Editing a nanobody against a hemerythrin-like protein

The target is a hemerythrin-like domain-containing protein from a Myxococcales bacterium: MGEVRDRVLAMHRELRCELAEVQRWARGAAVAPAEVPELRARLRALLLDFRVVLDAEEELLAPVLLGLDDWGPLRVLELHEQHEVQRGLVESILVRAANMGSAHALTVETDRLMLGLFRQGEEGNLREALLHDDLVLVDQSSG

The starting nanobody, numbered sequentially along its chain: EVQLVESGGGVVQPGGSLRLSCVASRITISENPMAWYRQTPGNQRDWLATIGVLLPDSYADSVKGRFTVSRDNAKNTVYLQMNSLRPEDTALYYCRDYDEDYWGQGTLVTVSS

Modelled complex:
Amino acid sequence: MGEVRDRVLAMHRELRCELAEVQRWARGAAVAPAEVPELRARLRALLLDFRVVLDAEEELLAPVLLGLDDWGPLRVLELHEQHEVQRGLVESILVRAANMGSAHALTVETDRLMLGLFRQGEEGNLREALLHDDLVLVDQSSG
Amino acid sequence: EVQLVESGGGVVQPGGSLRLSCVASRITISENPMAWYRQTPGNQRDWLATIGVLLPDSYADSVKGRFTVSRDNAKNTVYLQMNSLRPEDTALYYCRDYDEDYWGQGTLVTVSS
Repeated sequence: MGEVRDRVLAMHRELRCELAEVQRWARGAAVAPAEVPELRARLRALLLDFRVVLDAEEELLAPVLLGLDDWGPLRVLELHEQHEVQRGLVESILVRAANMGSAHALTVETDRLMLGLFRQGEEGNLREALLHDDLVLVDQSSG
Repeated sequence: EVQLVESGGGVVQPGGSLRLSCVASRITISENPMAWYRQTPGNQRDWLATIGVLLPDSYADSVKGRFTVSRDNAKNTVYLQMNSLRPEDTALYYCRDYDEDYWGQGTLVTVSS
């Protein structure tokens, strides 16, 4: 139980770190036009890795949620619905960013990703799934 | 279209080792996350391991320490090294692509004495 929590939190931490790095690069005043293809490729890789995390979270959390109490099926449905919103965001950014030629445009998409993927609801589901007895999650309002 | 072809399955004794291969076409594995799954009759596919692009490799608890993923970009191939095999590892093993969500046909691993 705590092991699943630690794994999910680690995956989120790695994603957050990689996204923050891409965001800092995209916002850099010195991003040369020649760097834009590499920046775009890095964003694409991050988006694809996030698909991996969403699937892994469902596979890791669903059995735990089902075992917590009689509300397990509802909790799994809510997790699924939250992840479908995030999959939609990831897909929309993949489509828009595929041919972007400017660091500014990629910055906008990177900012949208940051705001859309690290919402309170995900950490709340993790807390409910893993932590009735061990309740401390990283506060997403602090970043 | 993306094609994923698994190979390297076979019959092995408990404690033995096998190395599975997944050759990809029409995608570049260095740019796409890949994963290994396995399935026993009558059950859902179980996630085993993922090799990410930016994220570190990850493993299911049931195989951590025994299985290792790797890739060879020159051959566009992902590997699953399986050591210390147990009878419960008997299954059909699949690789998966996360860009277009393709699956291979699977390769059968049988661990029996």

Every structure and effect on binding here is a computed prediction, presumably a reasonable guess, and none has been measured.

Problem: The binder's Ser58, in CDR2, only grazes target Arg7. What does changing serine 58 to aspartate do to complex formation?

Solution: It is predicted to be strongly disfavoured, and the starting design remains the incumbent. No reliable binding pose emerges, which so slight a contact does not explain.

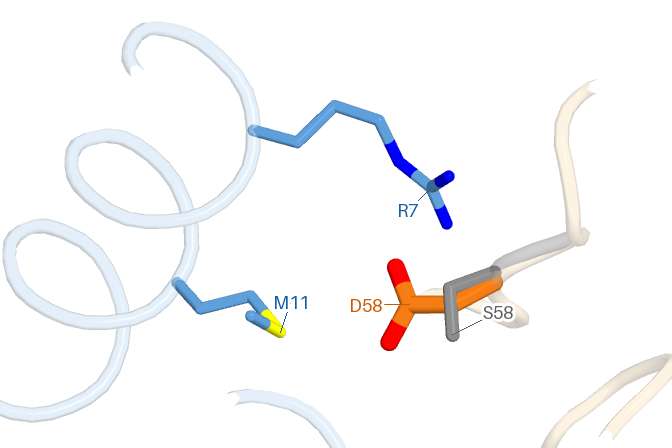
Serine 58 (gray) to aspartate (orange), overlaid on the earlier pose, with target Arg7 and Met11 in blue. Each close-up shows one of several predicted models, with close polar atoms joined by dashes; the text follows the consensus of the predictions, so the two can differ.

Problem: The binder's Thr50, in CDR2, rests against target Val52. What's the likely effect of threonine 50 to tyrosine?

Solution: A predicted gain in binding, making this the incumbent. The ring meets the same valine and may cover its nonpolar surface better. Binder Tyr98 shifts its packing from target Asp55 to Arg51, and two framework residues lose their contacts.

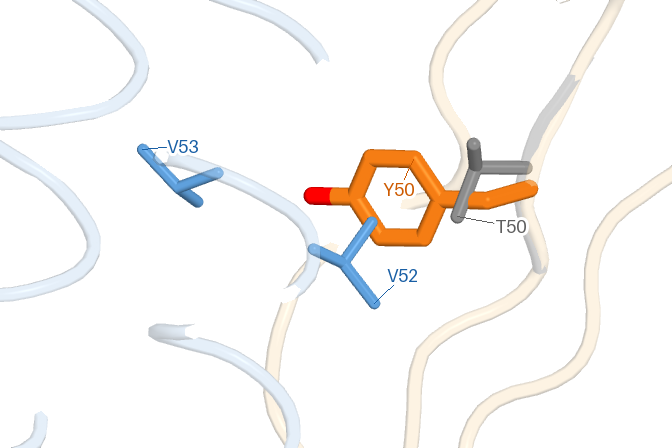
Threonine 50 to tyrosine, beside target Val52 and Val53.

Problem: In CDR3, the binder's Tyr98 lies against target Arg51 and Val52, with a backbone hydrogen bond to the arginine. Does tyrosine 98 to leucine help or harm?

Solution: It harms predicted binding badly and is dropped. The nanobody finds no convincing placement, perhaps because branched leucine cannot replace a broad, flat ring.

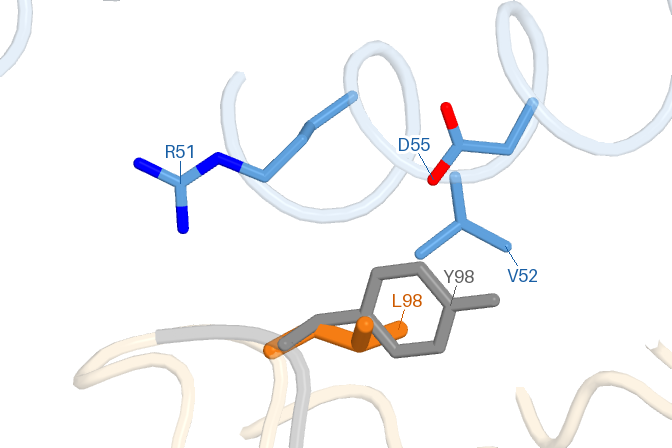
Tyrosine 98 to leucine, with target Arg51, Val52 and Asp55.

Problem: The binder's Gly52, in CDR2, hardly reaches target Asp49. Does glycine 52 to arginine disrupt association?

Solution: Yes, modelled association weakens, and the incumbent stays. Arginine forms a salt bridge with target Glu14 and contacts Asp49 and Val52, while binder Glu31 loses its backbone bond to target Arg44. Confining a long, charged side chain here may cost more than the bridge repays.

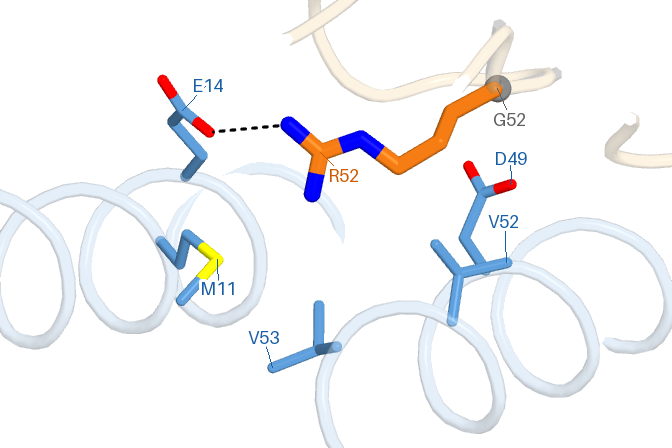
Glycine 52 to arginine, near target Glu14, Asp49 and Val52.

Problem: The binder's Pro56 touches target Glu14, its Tyr98 covers target Arg51 and Val52, and its Asp99 pairs with target Arg44. How would you describe the joint impact of proline 56 to serine, tyrosine 98 to methionine and aspartate 99 to asparagine?

Solution: Strongly negative, by prediction, so none is kept. No dependable pose remains, and this step alone cannot apportion the blame.

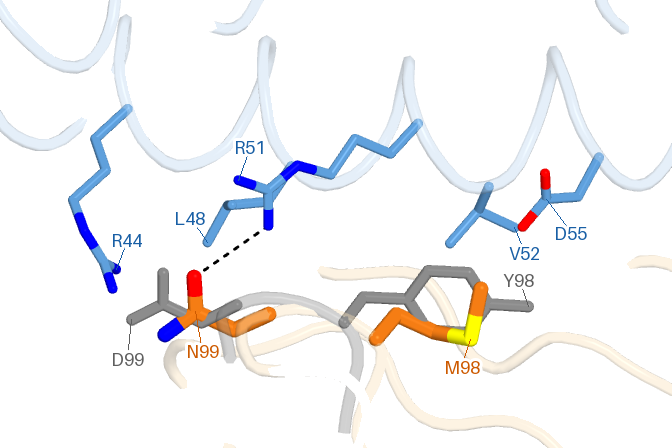
Tyrosine 98 to methionine and aspartate 99 to asparagine, with target Arg44, Arg51 and Val52.

Problem: The binder's Tyr98 still sits on target Arg51 and Val52. What does tyrosine 98 to methionine alone do to complex formation?

Solution: It is predicted to be strongly disfavoured, so tyrosine stays. Methionine keeps the backbone bond and the valine contact but no longer packs against the arginine, suggesting that the ring's fit there matters. This edit could by itself account for the previous step.

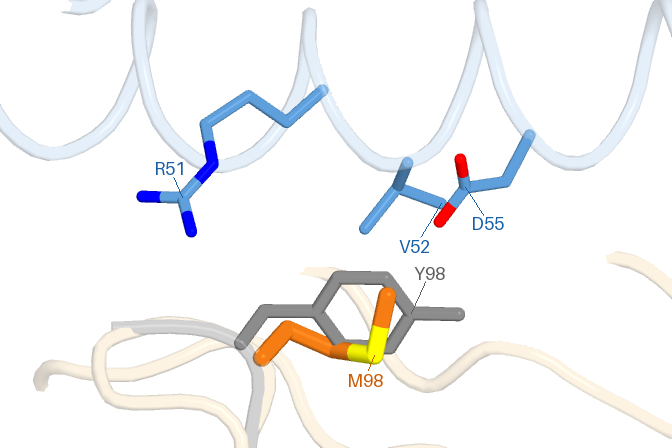
Tyrosine 98 to methionine, with target Arg51, Val52 and Asp55.

Problem: The binder's Gly52 is near target Asp49, its Leu55 contacts target Glu14, Leu15 and Asp49, and its Tyr98 meets target Arg51 and Val52. What's the likely effect of combining glycine 52 to arginine, leucine 55 to serine and tyrosine 98 to histidine?

Solution: A large predicted loss, leaving the incumbent in place. There is no trustworthy pose. Making two packing side chains smaller and more polar probably contributes, and the arginine was already unfavourable alone.

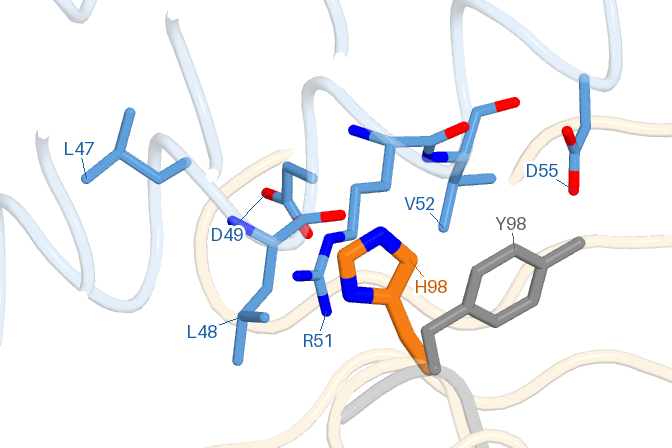
Tyrosine 98 to histidine, overlaid on the earlier pose beside target Arg51, Val52 and Asp55.

Problem: With no side chain, the binder's Gly52 merely brushes target Asp49. Does glycine 52 to leucine help or harm?

Solution: It helps predicted binding and joins the incumbent. Leucine settles against target Asp49 and Val52, as arginine did, but presumably fills the space without the cost of burying a charge.

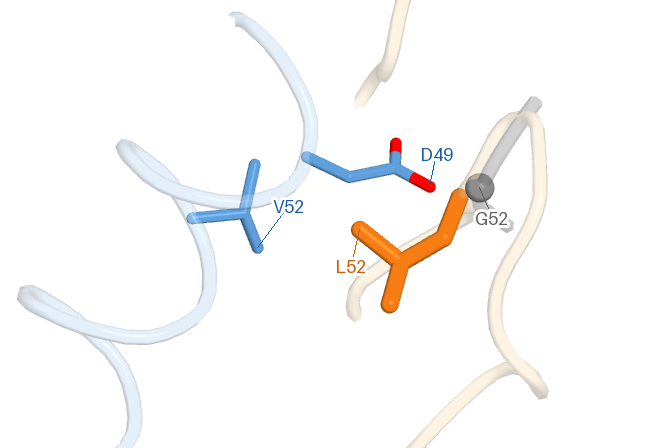
Glycine 52 to leucine, beside target Asp49 and Val52.

Problem: The binder's Asp99, in CDR3, forms a salt bridge with target Arg44, touches Leu48 and makes a backbone bond to Arg51. Does aspartate 99 to asparagine disrupt association?

Solution: No, computed association is about the same, and aspartate stays. Asparagine hydrogen bonds to target Arg44 and keeps the other two contacts, so the charge seems dispensable. Nearby, binder Arg96 loses its bridge to target Asp55.

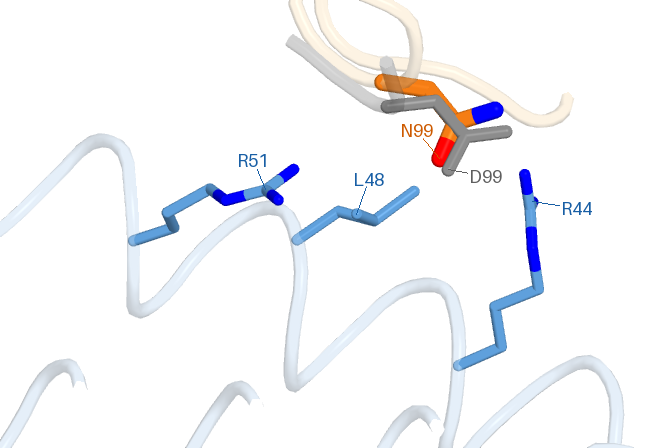
Aspartate 99 to asparagine, with target Arg44, Leu48 and Arg51.

Problem: The binder's Leu54, in CDR2, nestles among target Glu18, Arg42, Ala45 and Leu46. How would you describe the impact of leucine 54 to phenylalanine?

Solution: Negative, by prediction, so leucine remains. The contacts are unchanged and do not explain the loss, though the rigid ring may fit less comfortably between the helices.

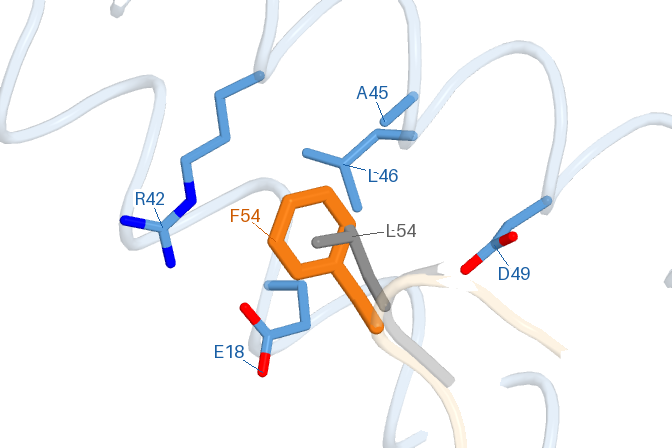
Leucine 54 to phenylalanine, among target Glu18, Arg42, Ala45 and Leu46.

Problem: The binder's Tyr50 now touches target Val52 and Ala56, its Val53 meets target Ala45, and its Leu55 contacts target Glu14, Leu15 and Asp49. What happens to complex formation with tyrosine 50 to methionine, valine 53 to alanine and leucine 55 to phenylalanine?

Solution: It is predicted to be strongly disfavoured, and all are discarded. Phenylalanine additionally reaches target Glu18, Leu46 and Val53, while binder Asp61 loses its salt bridge to target Arg7. Wider contact need not mean a better fit, though no single edit can be blamed.

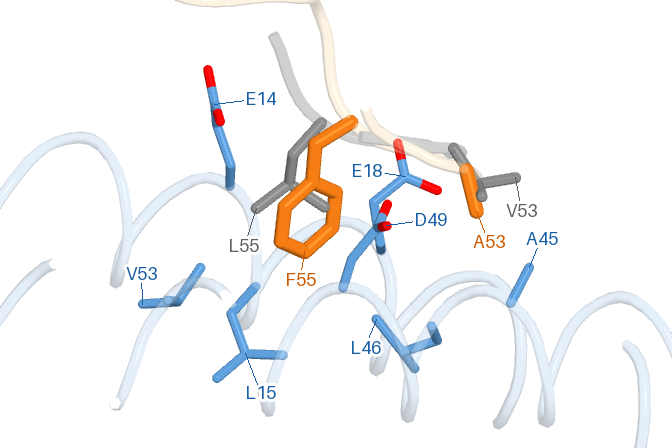
Leucine 55 to phenylalanine and valine 53 to alanine, with target Glu14, Leu15, Ala45 and Asp49.

Problem: The binder's Arg96, in CDR3, forms a salt bridge with target Asp55. What's the likely effect of arginine 96 to tyrosine?

Solution: A predicted loss in binding, so arginine stays. Tyrosine finds no lasting contact, and binder Tyr98 and Asp99 each lose a hydrogen bond to the target. Since the bridge vanished harmlessly in the asparagine 99 variant, this wider loosening may be what matters.

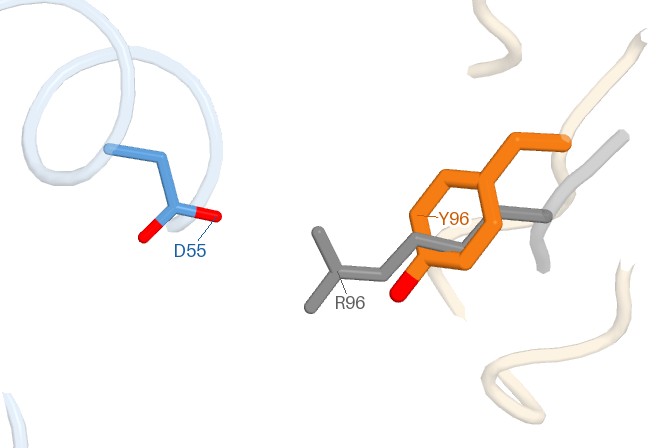
Arginine 96 to tyrosine, near target Asp55.

Problem: The binder's Tyr50 covers target Val52 and Ala56, while its Leu55 and Pro56 both touch target Glu14. Do tyrosine 50 to leucine, leucine 55 to glutamate and proline 56 to arginine together help or harm?

Solution: They harm predicted binding severely, and the incumbent holds. No credible pose appears. Glutamate could be repelled by target Glu14 and Asp49, but its effect is not isolated.

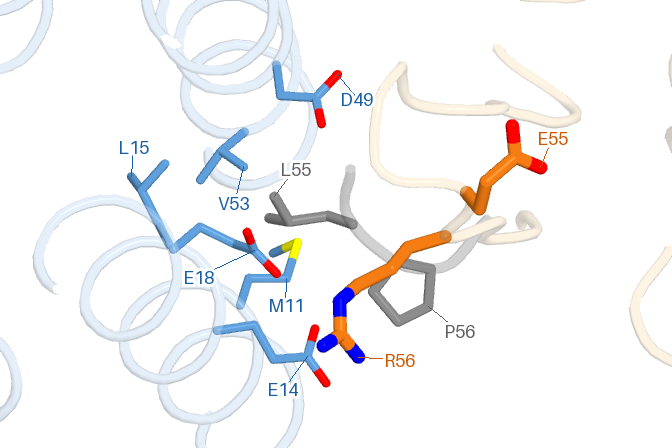
Leucine 55 to glutamate and proline 56 to arginine, overlaid on the earlier pose near target Glu14, Glu18 and Asp49.

Problem: The binder's Asn32, in CDR1, hydrogen bonds to target Arg44, its Val53 touches target Ala45, and its Pro56 leans on target Glu14. Do asparagine 32 to serine, valine 53 to isoleucine and proline 56 to serine disrupt association?

Solution: No, association is predicted to improve, and all three enter the incumbent. Binder Ile53 extends to target Leu48, and binder Ser56 hydrogen bonds to target Glu14 through backbone and side chain. Together these may outweigh the bond lost at position 32.

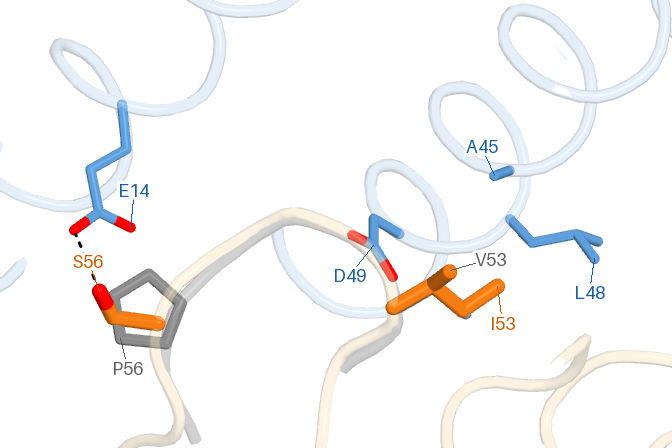
Valine 53 to isoleucine and proline 56 to serine, with target Glu14, Ala45 and Leu48.

Problem: The binder's Leu55 now lies against target Glu14, Leu15, Glu18 and Asp49. How would you describe the impact of leucine 55 to isoleucine?

Solution: Negligible, by prediction, so leucine stays. Isoleucine trades packing against target Glu18 and Asp49 for Met11 but keeps the backbone bond to Asp49. A similar hydrophobic side chain apparently suffices, even though binder Tyr98 loses its packing against target Arg51 and its bond to Asp55.

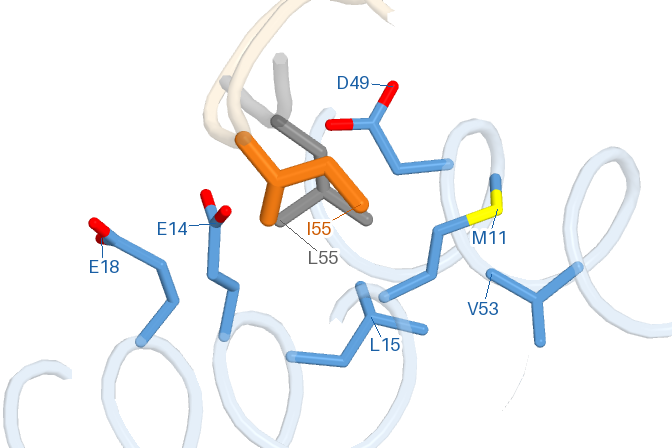
Leucine 55 to isoleucine, with target Met11, Glu14, Leu15 and Asp49.

Problem: The binder's Glu31, in CDR1, just skims target Leu48. What does glutamate 31 to aspartate do to complex formation?

Solution: It is predicted to be essentially unaffected, and the edit is not kept. The shorter acid is equally peripheral, so there is probably little to gain or lose.

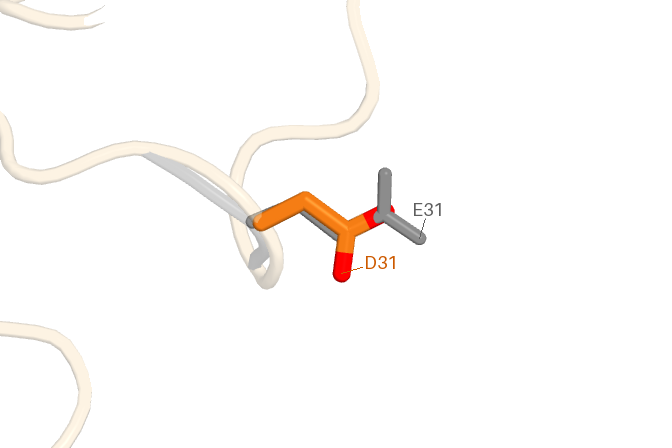
Glutamate 31 to aspartate, with no target residue close enough to draw.

Problem: The binder's Ser56 hydrogen bonds to target Glu14. What's the likely effect of serine 56 to histidine?

Solution: No real change in predicted binding, so serine remains. Histidine preserves the bonds and adds packing against the glutamate, suggesting that hydrogen bonding matters more here than size.

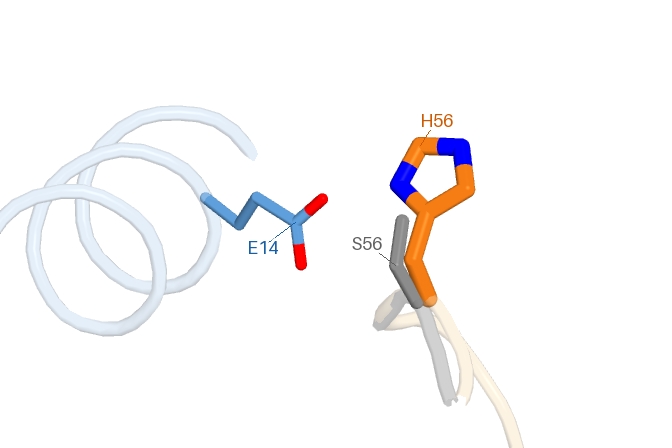
Serine 56 to histidine, beside target Glu14.

Problem: The binder's Ile53 spans target Ala45 and Leu48. Does isoleucine 53 to tyrosine help or harm?

Solution: It harms predicted binding and is rejected. Tyrosine retains the contact with target Ala45 and the backbone bond to Asp49 but misses Leu48. A compact, branched side chain probably suits this helical surface better.

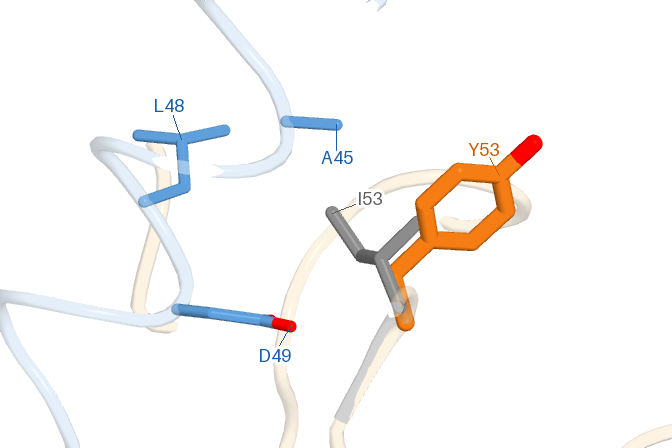
Isoleucine 53 to tyrosine, with target Ala45, Leu48 and Asp49.

The best design carries asparagine 32 to serine, threonine 50 to tyrosine, glycine 52 to leucine, valine 53 to isoleucine and proline 56 to serine. Its interface is confidently modelled, and it is predicted to bind far better than the start.

Its sequence: EVQLVESGGGVVQPGGSLRLSCVASRITISESPMAWYRQTPGNQRDWLAYILILLSDSYADSVKGRFTVSRDNAKNTVYLQMNSLRPEDTALYYCRDYDEDYWGQGTLVTVSS

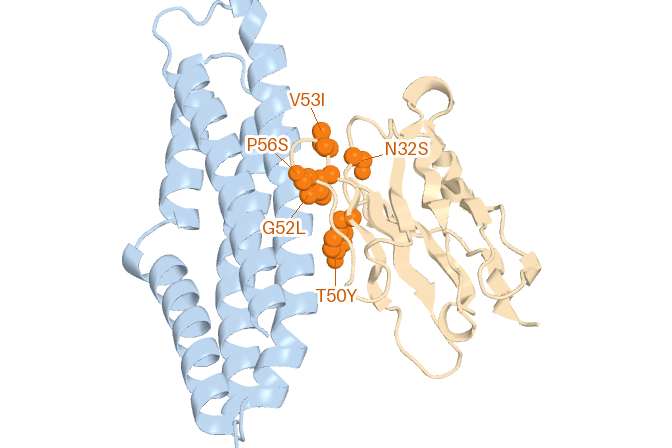
The final complex, with the target pale blue, the binder pale orange and the changed side chains as orange spheres.

The predictions favour a binder whose CDR2 lays nonpolar side chains along the target's helices. Binder Tyr50 and Leu52 cover target Val52, while binder Ile53, Leu54 and a leucine or isoleucine at 55 pack nearby and make backbone bonds to target Asp49. At binder position 56, serine or histidine can hydrogen bond to target Glu14.

In CDR3, they favour tyrosine at 98 against target Arg51 and Val52, arginine at 96 facing target Asp55, and aspartate or asparagine at 99 beside target Arg44. They argue against replacing binder Tyr98, and against aspartate at 58, arginine at 52, tyrosine at 53 or 96, and phenylalanine at 54. Polar residues at 55 also look risky, although they appear only alongside other edits.